A binder aimed at a leucine-rich helical surface faces a chemical problem: nonpolar side chains reward burial, but the polar and charged groups among them need partners if they are to give up their water. The site here, on the MMS19 nucleotide excision repair protein from Mucoromycota, was such a surface, and the binder was a nanobody.

Target sequence: MLTNCILLLKLFPLLIQSLSLPDPNLKVSTLDTFHMTTADAPQVVVTHVNSLIPAMLNLSKATEANTMKVRIAALRCLSQFPSALRYDVLRPFKTQVLAELAQALDDKKRLVRRHAVDCRAKWLVLNSHI

Starting nanobody: DVQLVESGGGLVQPGGSLRLSCAYSGSISSIYYIDWYRQAPGKERELVAGIPVLPGLKADSTNYADSVKGRFTISRDSAKNTVYLQMNSLKPEDTAVYYCNALTLRGGRLSQYWGQGTQVTVSS

A model of the two together, with the target as the first chain:
Amino acid sequence: MLTNCILLLKLFPLLIQSLSLPDPNLKVSTLDTFHMTTADAPQVVVTHVNSLIPAMLNLSKATEANTMKVRIAALRCLSQFPSALRYDVLRPFKTQVLAELAQALDDKKRLVRRHAVDCRAKWLVLNSHI
Amino acid sequence: DVQLVESGGGLVQPGGSLRLSCAYSGSISSIYYIDWYRQAPGKERELVAGIPVLPGLKADSTNYADSVKGRFTISRDSAKNTVYLQMNSLKPEDTAVYYCNALTLRGGRLSQYWGQGTQVTVSS
């Protein structure tokens, strides 16, 4: 557990950087790592939300670079944050996330729209008492 | 899986130089980082230097242990899938088995792979 945390801290800047690379399978694998890390070691994720949230929002949008699997993986990560991370960390991002989910809510793929609706619902109930 | 083969070790006098190579193969698209570690007799394995190797990542994330800064240089040749450790101004304290280590991400899981090691001996 401690060794994995140290390795994750070492890799996190590189993992964020890899989200900019063109390989969609690498992007999905990286997002799955962030999803697992958010559950297992949220303290690592908290230090990177300023980079992670904008990157995940960009990856949730229907562009030629963002396959359906990439868009779904990004939405899964974003939807997890309200239950896993403290309100104080997420509060500055609430308005931006809700505004930028609009494209995923209108995505032509039903599965993407379903994940976007779930993500929106979880971010809407974000408040100071959770 | 990932395989790592070190080479270039040997016997050298103090002040001399050696260049170690770490050739990596297998699932190389999953390798993010290659580190060199060393282990002297009776001591714990310690980090010496590290470099990112995933294609497209910037090499500005290189790092060095304080004891080797200015004397050792880590570099990579992506065309040969090889990482090098240039060791200059060698001291008896640098005597150790040198191991390369690959830090990988596959299916959302972090893993480490180790080579078999190469002996470096610095002696008068």
């Amino acid at each position: 557990m401690l060794t994995n945390c140290i390795l994750l801290l070492k890799l996190f800047p590189l993992l964020i950087q890899s989200l900019s690379l063109p390989d969609p399978n690498l992007k999905v694998s990286t997002l799955d790592t962030f999803h697992m890390t958010t559950a297992d070691a949220p303290q690592v994720v908290v230090t990177h939300v300023n980079s992670l949230i904008p990157a995940m929002l960009n990856l949730s949008k229907a562009t030629e670079a963002n396959t359906m699997k990439v868009r779904i993986a990004a939405l899964r990560c974003l939807s997890q944050f309200p239950s896993a991370l403290r309100y104080d960390v997420l509060r500055p991002f609430k308005t931006q996330v809700l505004a930028e989910l609009a494209q995923a809510l209108d995505d032509k793929k039903r599965l993407v729209r379903r994940h976007a609706v779930d993500c929106r619902a979880k971010w809407l109930v974000l408040n100071s008492h959770i | 899986d990932v395989q790592l083969v070190e080479s270039g070790g040997g016997l050298v006098q103090p002040g001399g130089s050696l260049r170690l190579s770490c050739a990596y193969s297998g699932s190389i698209s999953s390798i993010y980082y290659i580190d060199w570690y060393r282990q002297a007799p009776g001591k714990e394995r310690e980090l010496v230097a590290g470099i990112p190797v995933l294609p497209g990542l910037k090499a500005d994330s290189t790092n060095y242990a304080d004891s080797v800064k200015g004397r050792f240089t880590i570099s990579r040749d992506s065309a040969k899938n090889t990482v090098y450790l240039q060791m200059n101004s060698l001291k008896p304290e640098d005597t150790a088995v040198y191991y390369c280590n690959a830090l990988t991400l596959r299916g959302g899981r972090l893993s480490q792979y180790w080579g078999q090691g190469t002996q470096v001996t610095v002696s008068s």

All structures and effects described here came from computational prediction and may not reflect real binding. Residues are numbered sequentially along each chain, without an antibody numbering scheme, and mutations always refer to the binder.

At the start, the binder's CDR1 loop laid Y32 on target L11 and L15, and Y33 on target K10 and L14, while D35 formed a salt bridge with that lysine. CDR2 covered target L14, Q17, S18 and L26, and CDR3 covered target L7, L8, L11 and T33. This design was the first running best.

Round 1 changed L to Y at position 57 in CDR2 and L to S at position 105 in CDR3, and the complex was predicted to be less tight than the running best. The tyrosine kept target L14 and reached L21 but left Q17 and S18, and binder K58 lost its backbone hydrogen bond to target Q17. The serine hydrogen-bonded to target T33 instead of packing against it, apparently too little compensation.

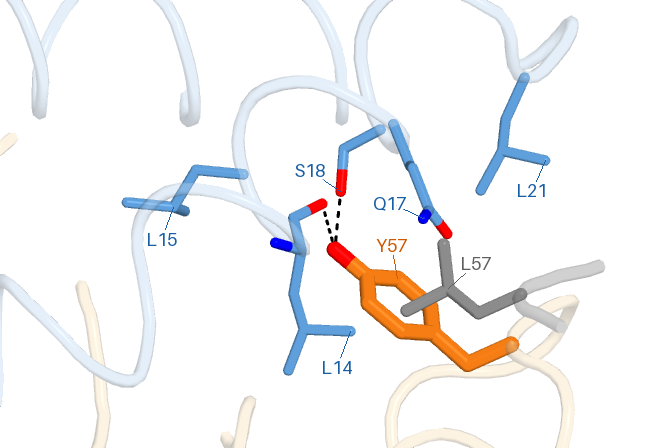
L to Y at position 57 near target L14, Q17, S18 and L21, with the old side chain gray, the new one orange and target residues blue. Here and below, any dashes link polar atoms that lie close in one sampled model; the text goes by what most predictions agree on, which may be fewer bonds.

After round 2, L to D at position 57 and R to T at position 109 in CDR3, the binder showed a large predicted loss of affinity. No reliable pose emerged. Since the arginine had only grazed target M36, the likelier cause was a carboxylate where leucine had covered target L14.

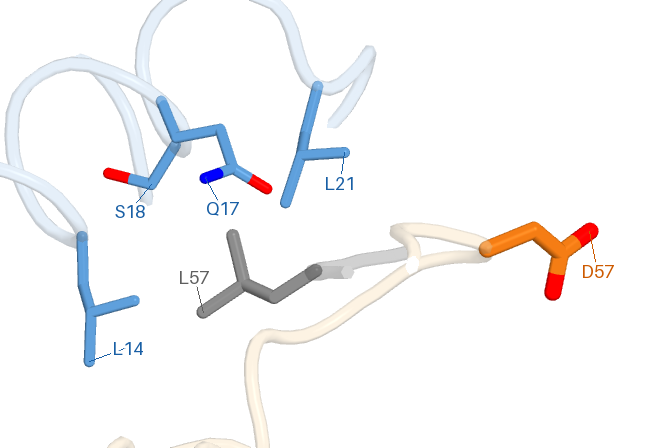
L to D at position 57, laid onto the earlier pose, beside target L14, Q17, S18 and L21.

Round 3 tested L to E at position 57 with G to A at position 108 in CDR3, and predicted binding was far weaker. Again the model could not place the binder confidently. A longer acid would still be costly to bury, although the alanine, replacing a glycine that brushed target S29, T33 and M36, may have contributed.

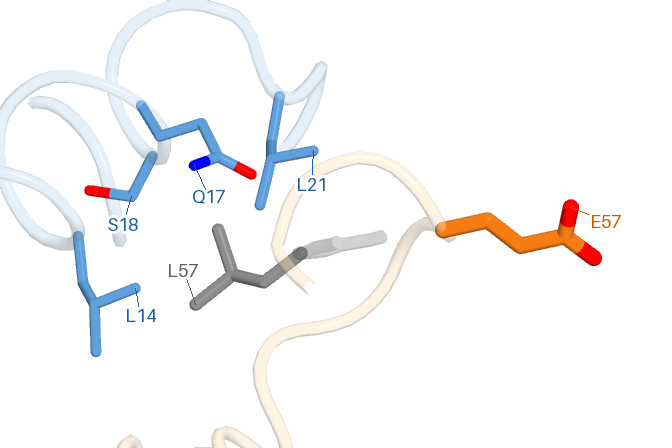
L to E at position 57, laid onto the earlier pose, beside target L14, Q17, S18 and L21.

With Y to I at position 32 and L to P at position 110 in CDR3, in round 4, predicted engagement stayed about level. The isoleucine kept target L11 and traded L15 for L14, while the proline held target L8 but released L7 and L11. Binder L103 shifted from target L7 to K10, and K58 lost its hydrogen bond. The contacts do not explain the tie, and the starting design stayed.

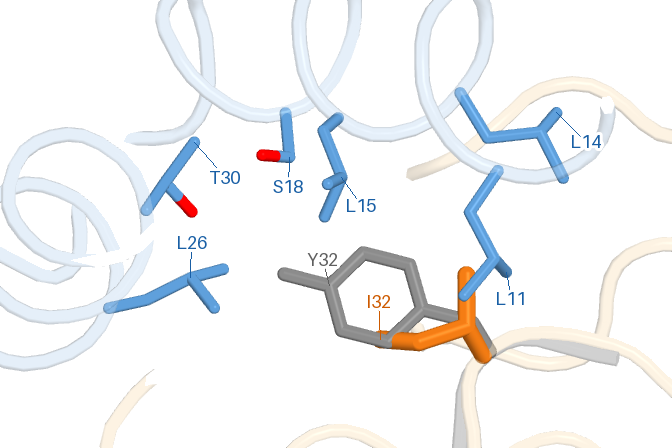
Y to I at position 32, with target L11, L14, L15 and L26.

Round 5 combined L to R at position 57 with L to F at position 105, giving a complex predicted to be much looser. With no dependable pose, the cause could only be inferred: arginine brought charge to the patch around target L14, and phenylalanine may have crowded target T33.

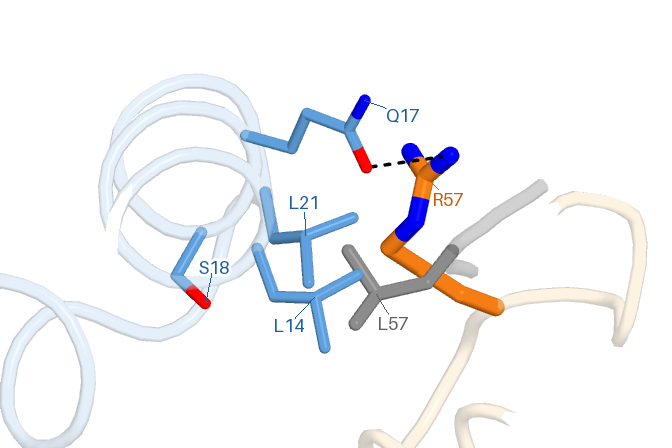
L to R at position 57, with target L14, Q17, S18 and L21.

Following D to K at position 35 and L to G at position 57 in round 6, computed affinity fell steeply, and the pose was again uncertain. The lysine replaced the salt-bridge partner of target K10 with a like charge, while glycine left no side chain to cover target L14. Either could have sufficed.

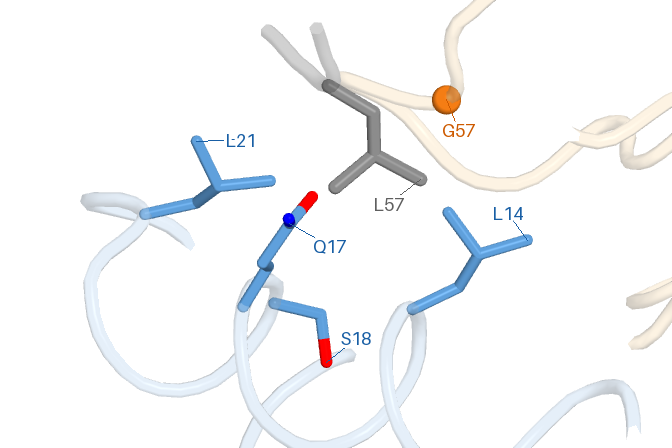
L to G at position 57, with target L14, Q17, S18 and L21.

Round 7 examined G to H at position 108 and L to T at position 110, and the variant was predicted to bind far more strongly. Where glycine had hardly reached the target, histidine packed against M36, T37 and D40, hydrogen-bonded to D40 and made a backbone hydrogen bond to N4. The threonine gave up target L11 but kept L7 and L8, and added packing and hydrogen bonds to N4.

Elsewhere, binder G107 gained a backbone hydrogen bond to target T33 as L105 left it, binder L103 reached target K10, and binder S61 replaced K58 in bonding to target Q17. Pairing the site's polar edge while still covering its leucines plausibly explained the gain. Both mutations entered the running best, with neither separately credited.

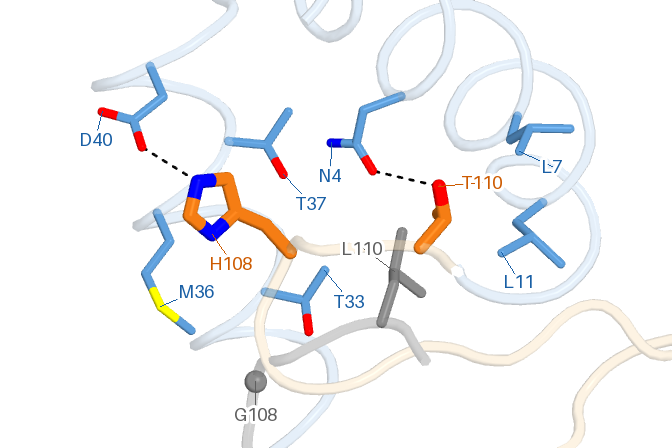
G to H at position 108 and L to T at position 110, with target N4, L7, M36, T37 and D40.

In round 8, Y to V at position 33 and Q to W at position 112 in CDR3 weakened predicted engagement. The tyrosine had rested on target K10, whereas valine only skimmed K10, L11 and L14. Tryptophan packed against target L7 just as glutamine had. Binder S61 lost its bond to target Q17 and T110 its packing on target N4, suggesting a disturbed fit.

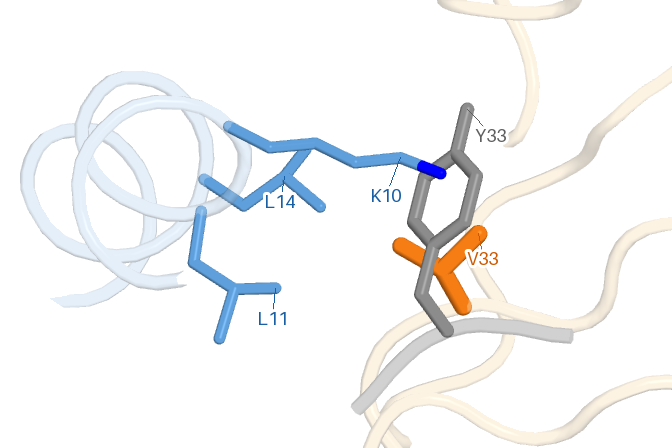
Y to V at position 33, with target K10, L11 and L14.

Round 9 paired Y to V at position 33 with L to I at position 103 in CDR3, and the complex was predicted to be tighter than the running best. This time valine settled on target L11, while isoleucine kept target K10 and L11 and let go of L7. These beta-branched side chains may have fitted well together around that leucine. Both were carried forward, and the contrast with round 8 showed why a mutation cannot be judged apart from its companion.

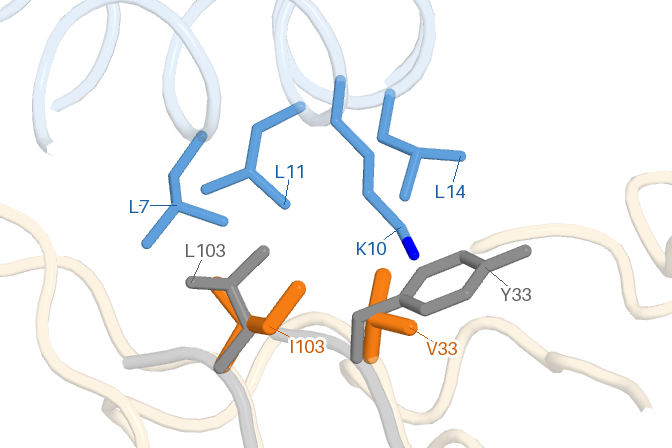
Y to V at position 33 and L to I at position 103, with target L7, K10, L11 and L14.

After L to P at position 57 and I to V at position 103, in round 10, the binder lost predicted affinity. The leucine had by now spanned target L14, Q17, S18 and L21; proline made no lasting contact, although binder P55 took over L14, S18 and L21. The shorter valine kept target L11 but exchanged K10 for L7. The rearranged packing was probably an imperfect substitute.

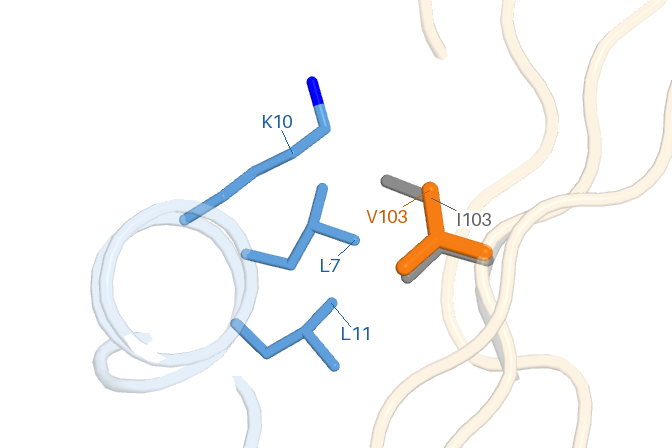
I to V at position 103, with target L7, K10 and L11.

Round 11 assessed H to W at position 108 and Q to Y at position 112, and binding was modelled as weaker. Tryptophan preserved the histidine's contacts with target N4, M36 and D40, hydrogen bonds included, and added packing on N4. Tyrosine still lay against target L7. The contacts leave this loss unexplained.

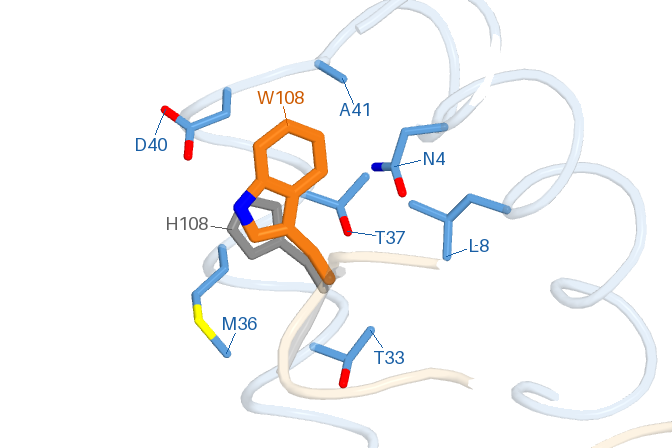
H to W at position 108, with target N4, M36, T37 and D40.

With Y to G at position 32 and P to E at position 52 in CDR2, in round 12, predicted engagement faded sharply and no trustworthy pose remained. The tyrosine had covered target L15 and the proline target L14. Stripping one side chain and charging the other would be expected to spoil this nonpolar patch.

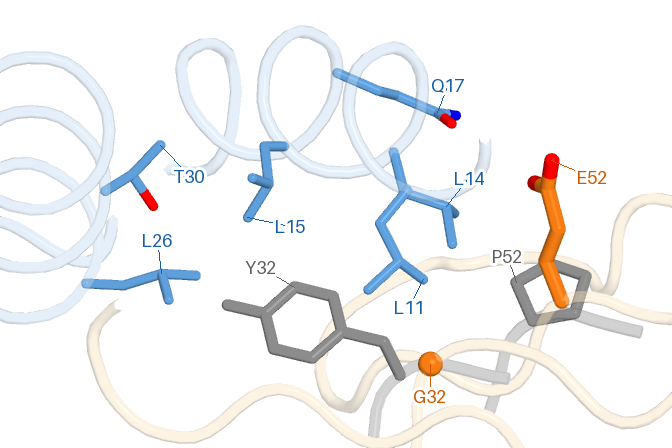
Y to G at position 32 and P to E at position 52, with target L11, L14, L15 and L26.

Round 13 introduced I to M at position 103 and Q to M at position 112, and the predicted complex was far less tight. Yet M103 kept target K10 and L11 and added L7, and M112 stayed on target L7. Methionine's flexibility may have carried a cost, but the contacts offer no explanation.

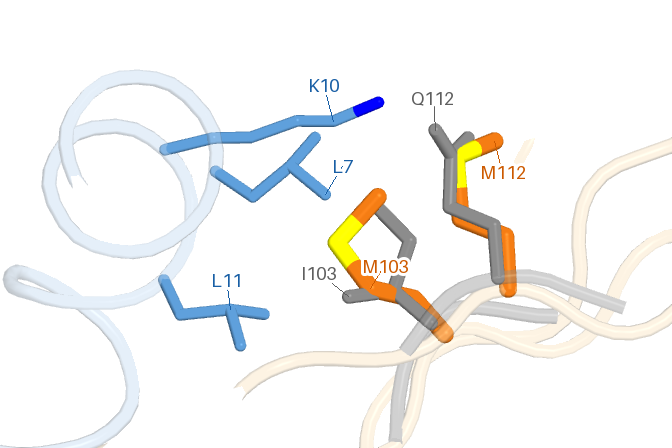
I to M at position 103 and Q to M at position 112, with target L7, K10 and L11.

After round 14, Y to L at position 32 and H to Y at position 108, predicted affinity dropped greatly. The leucine only grazed target L11 and L15. The new tyrosine packed against target D32 and M36, without the histidine's hydrogen bonds to N4 and D40. Binder L105 moved from target L11 and L15 to S29, and L57 left target S18, suggesting that the nanobody had shifted once those bonds were gone.

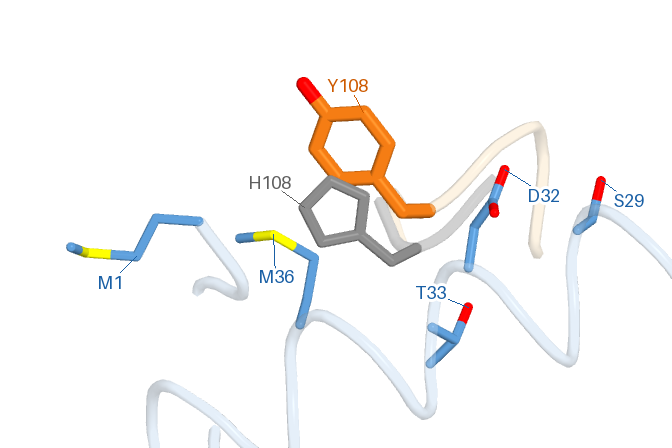
H to Y at position 108, with the old binder laid onto the new pose, near target S29, D32, T33 and M36.

Round 15 tested P to M at position 52 and L to P at position 105, and the variant was predicted to bind far less strongly, with no settled pose. The original residues had covered target L14, and target L11 and L15, respectively. Removing one proline and adding another may have reshaped both loops.

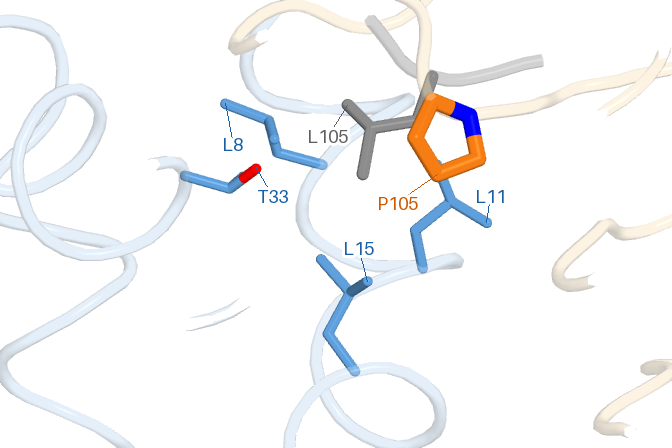
L to P at position 105, with target L8, L11, L15 and T33.

The best design overall came from round 9 and carried V33, I103, H108 and T110. It had a confidently modelled interface and was predicted to bind far better than the start.

Final sequence: DVQLVESGGGLVQPGGSLRLSCAYSGSISSIYVIDWYRQAPGKERELVAGIPVLPGLKADSTNYADSVKGRFTISRDSAKNTVYLQMNSLKPEDTAVYYCNAITLRGHRTSQYWGQGTQVTVSS

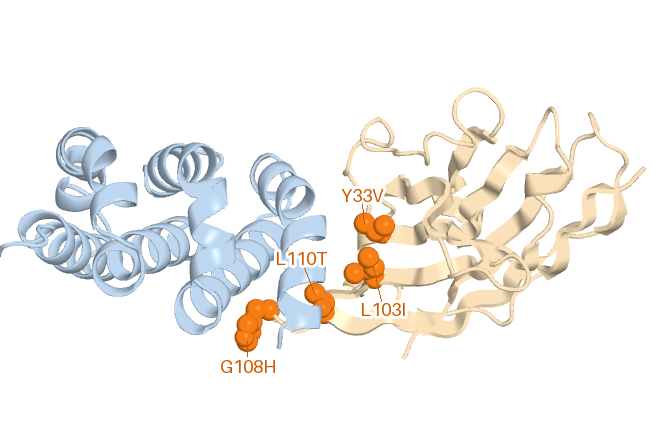
The final complex, with the target pale blue, the binder pale orange and the side chains that differ from the start as orange spheres.

For this target, the predictions favored a nonpolar center with well-matched polar edges. Binder V33, I103 and L105 gathered on target L11, Y32 covered target L15, P52 and L57 covered target L14, and L54 met target L26. Around them, the favored design kept an acid at position 35 opposite target K10, histidine at 108 bonding to target D40 and N4, and a small hydroxyl side chain at 110 bonding to target N4.

With the caution that mutations always came in pairs, the predictions argued against replacing binder L57 or L105, placing charge against target L14, or reversing the charge at position 35. They also disfavored larger rings at 108, methionine or valine at 103, and bulky nonpolar residues in place of binder Q112.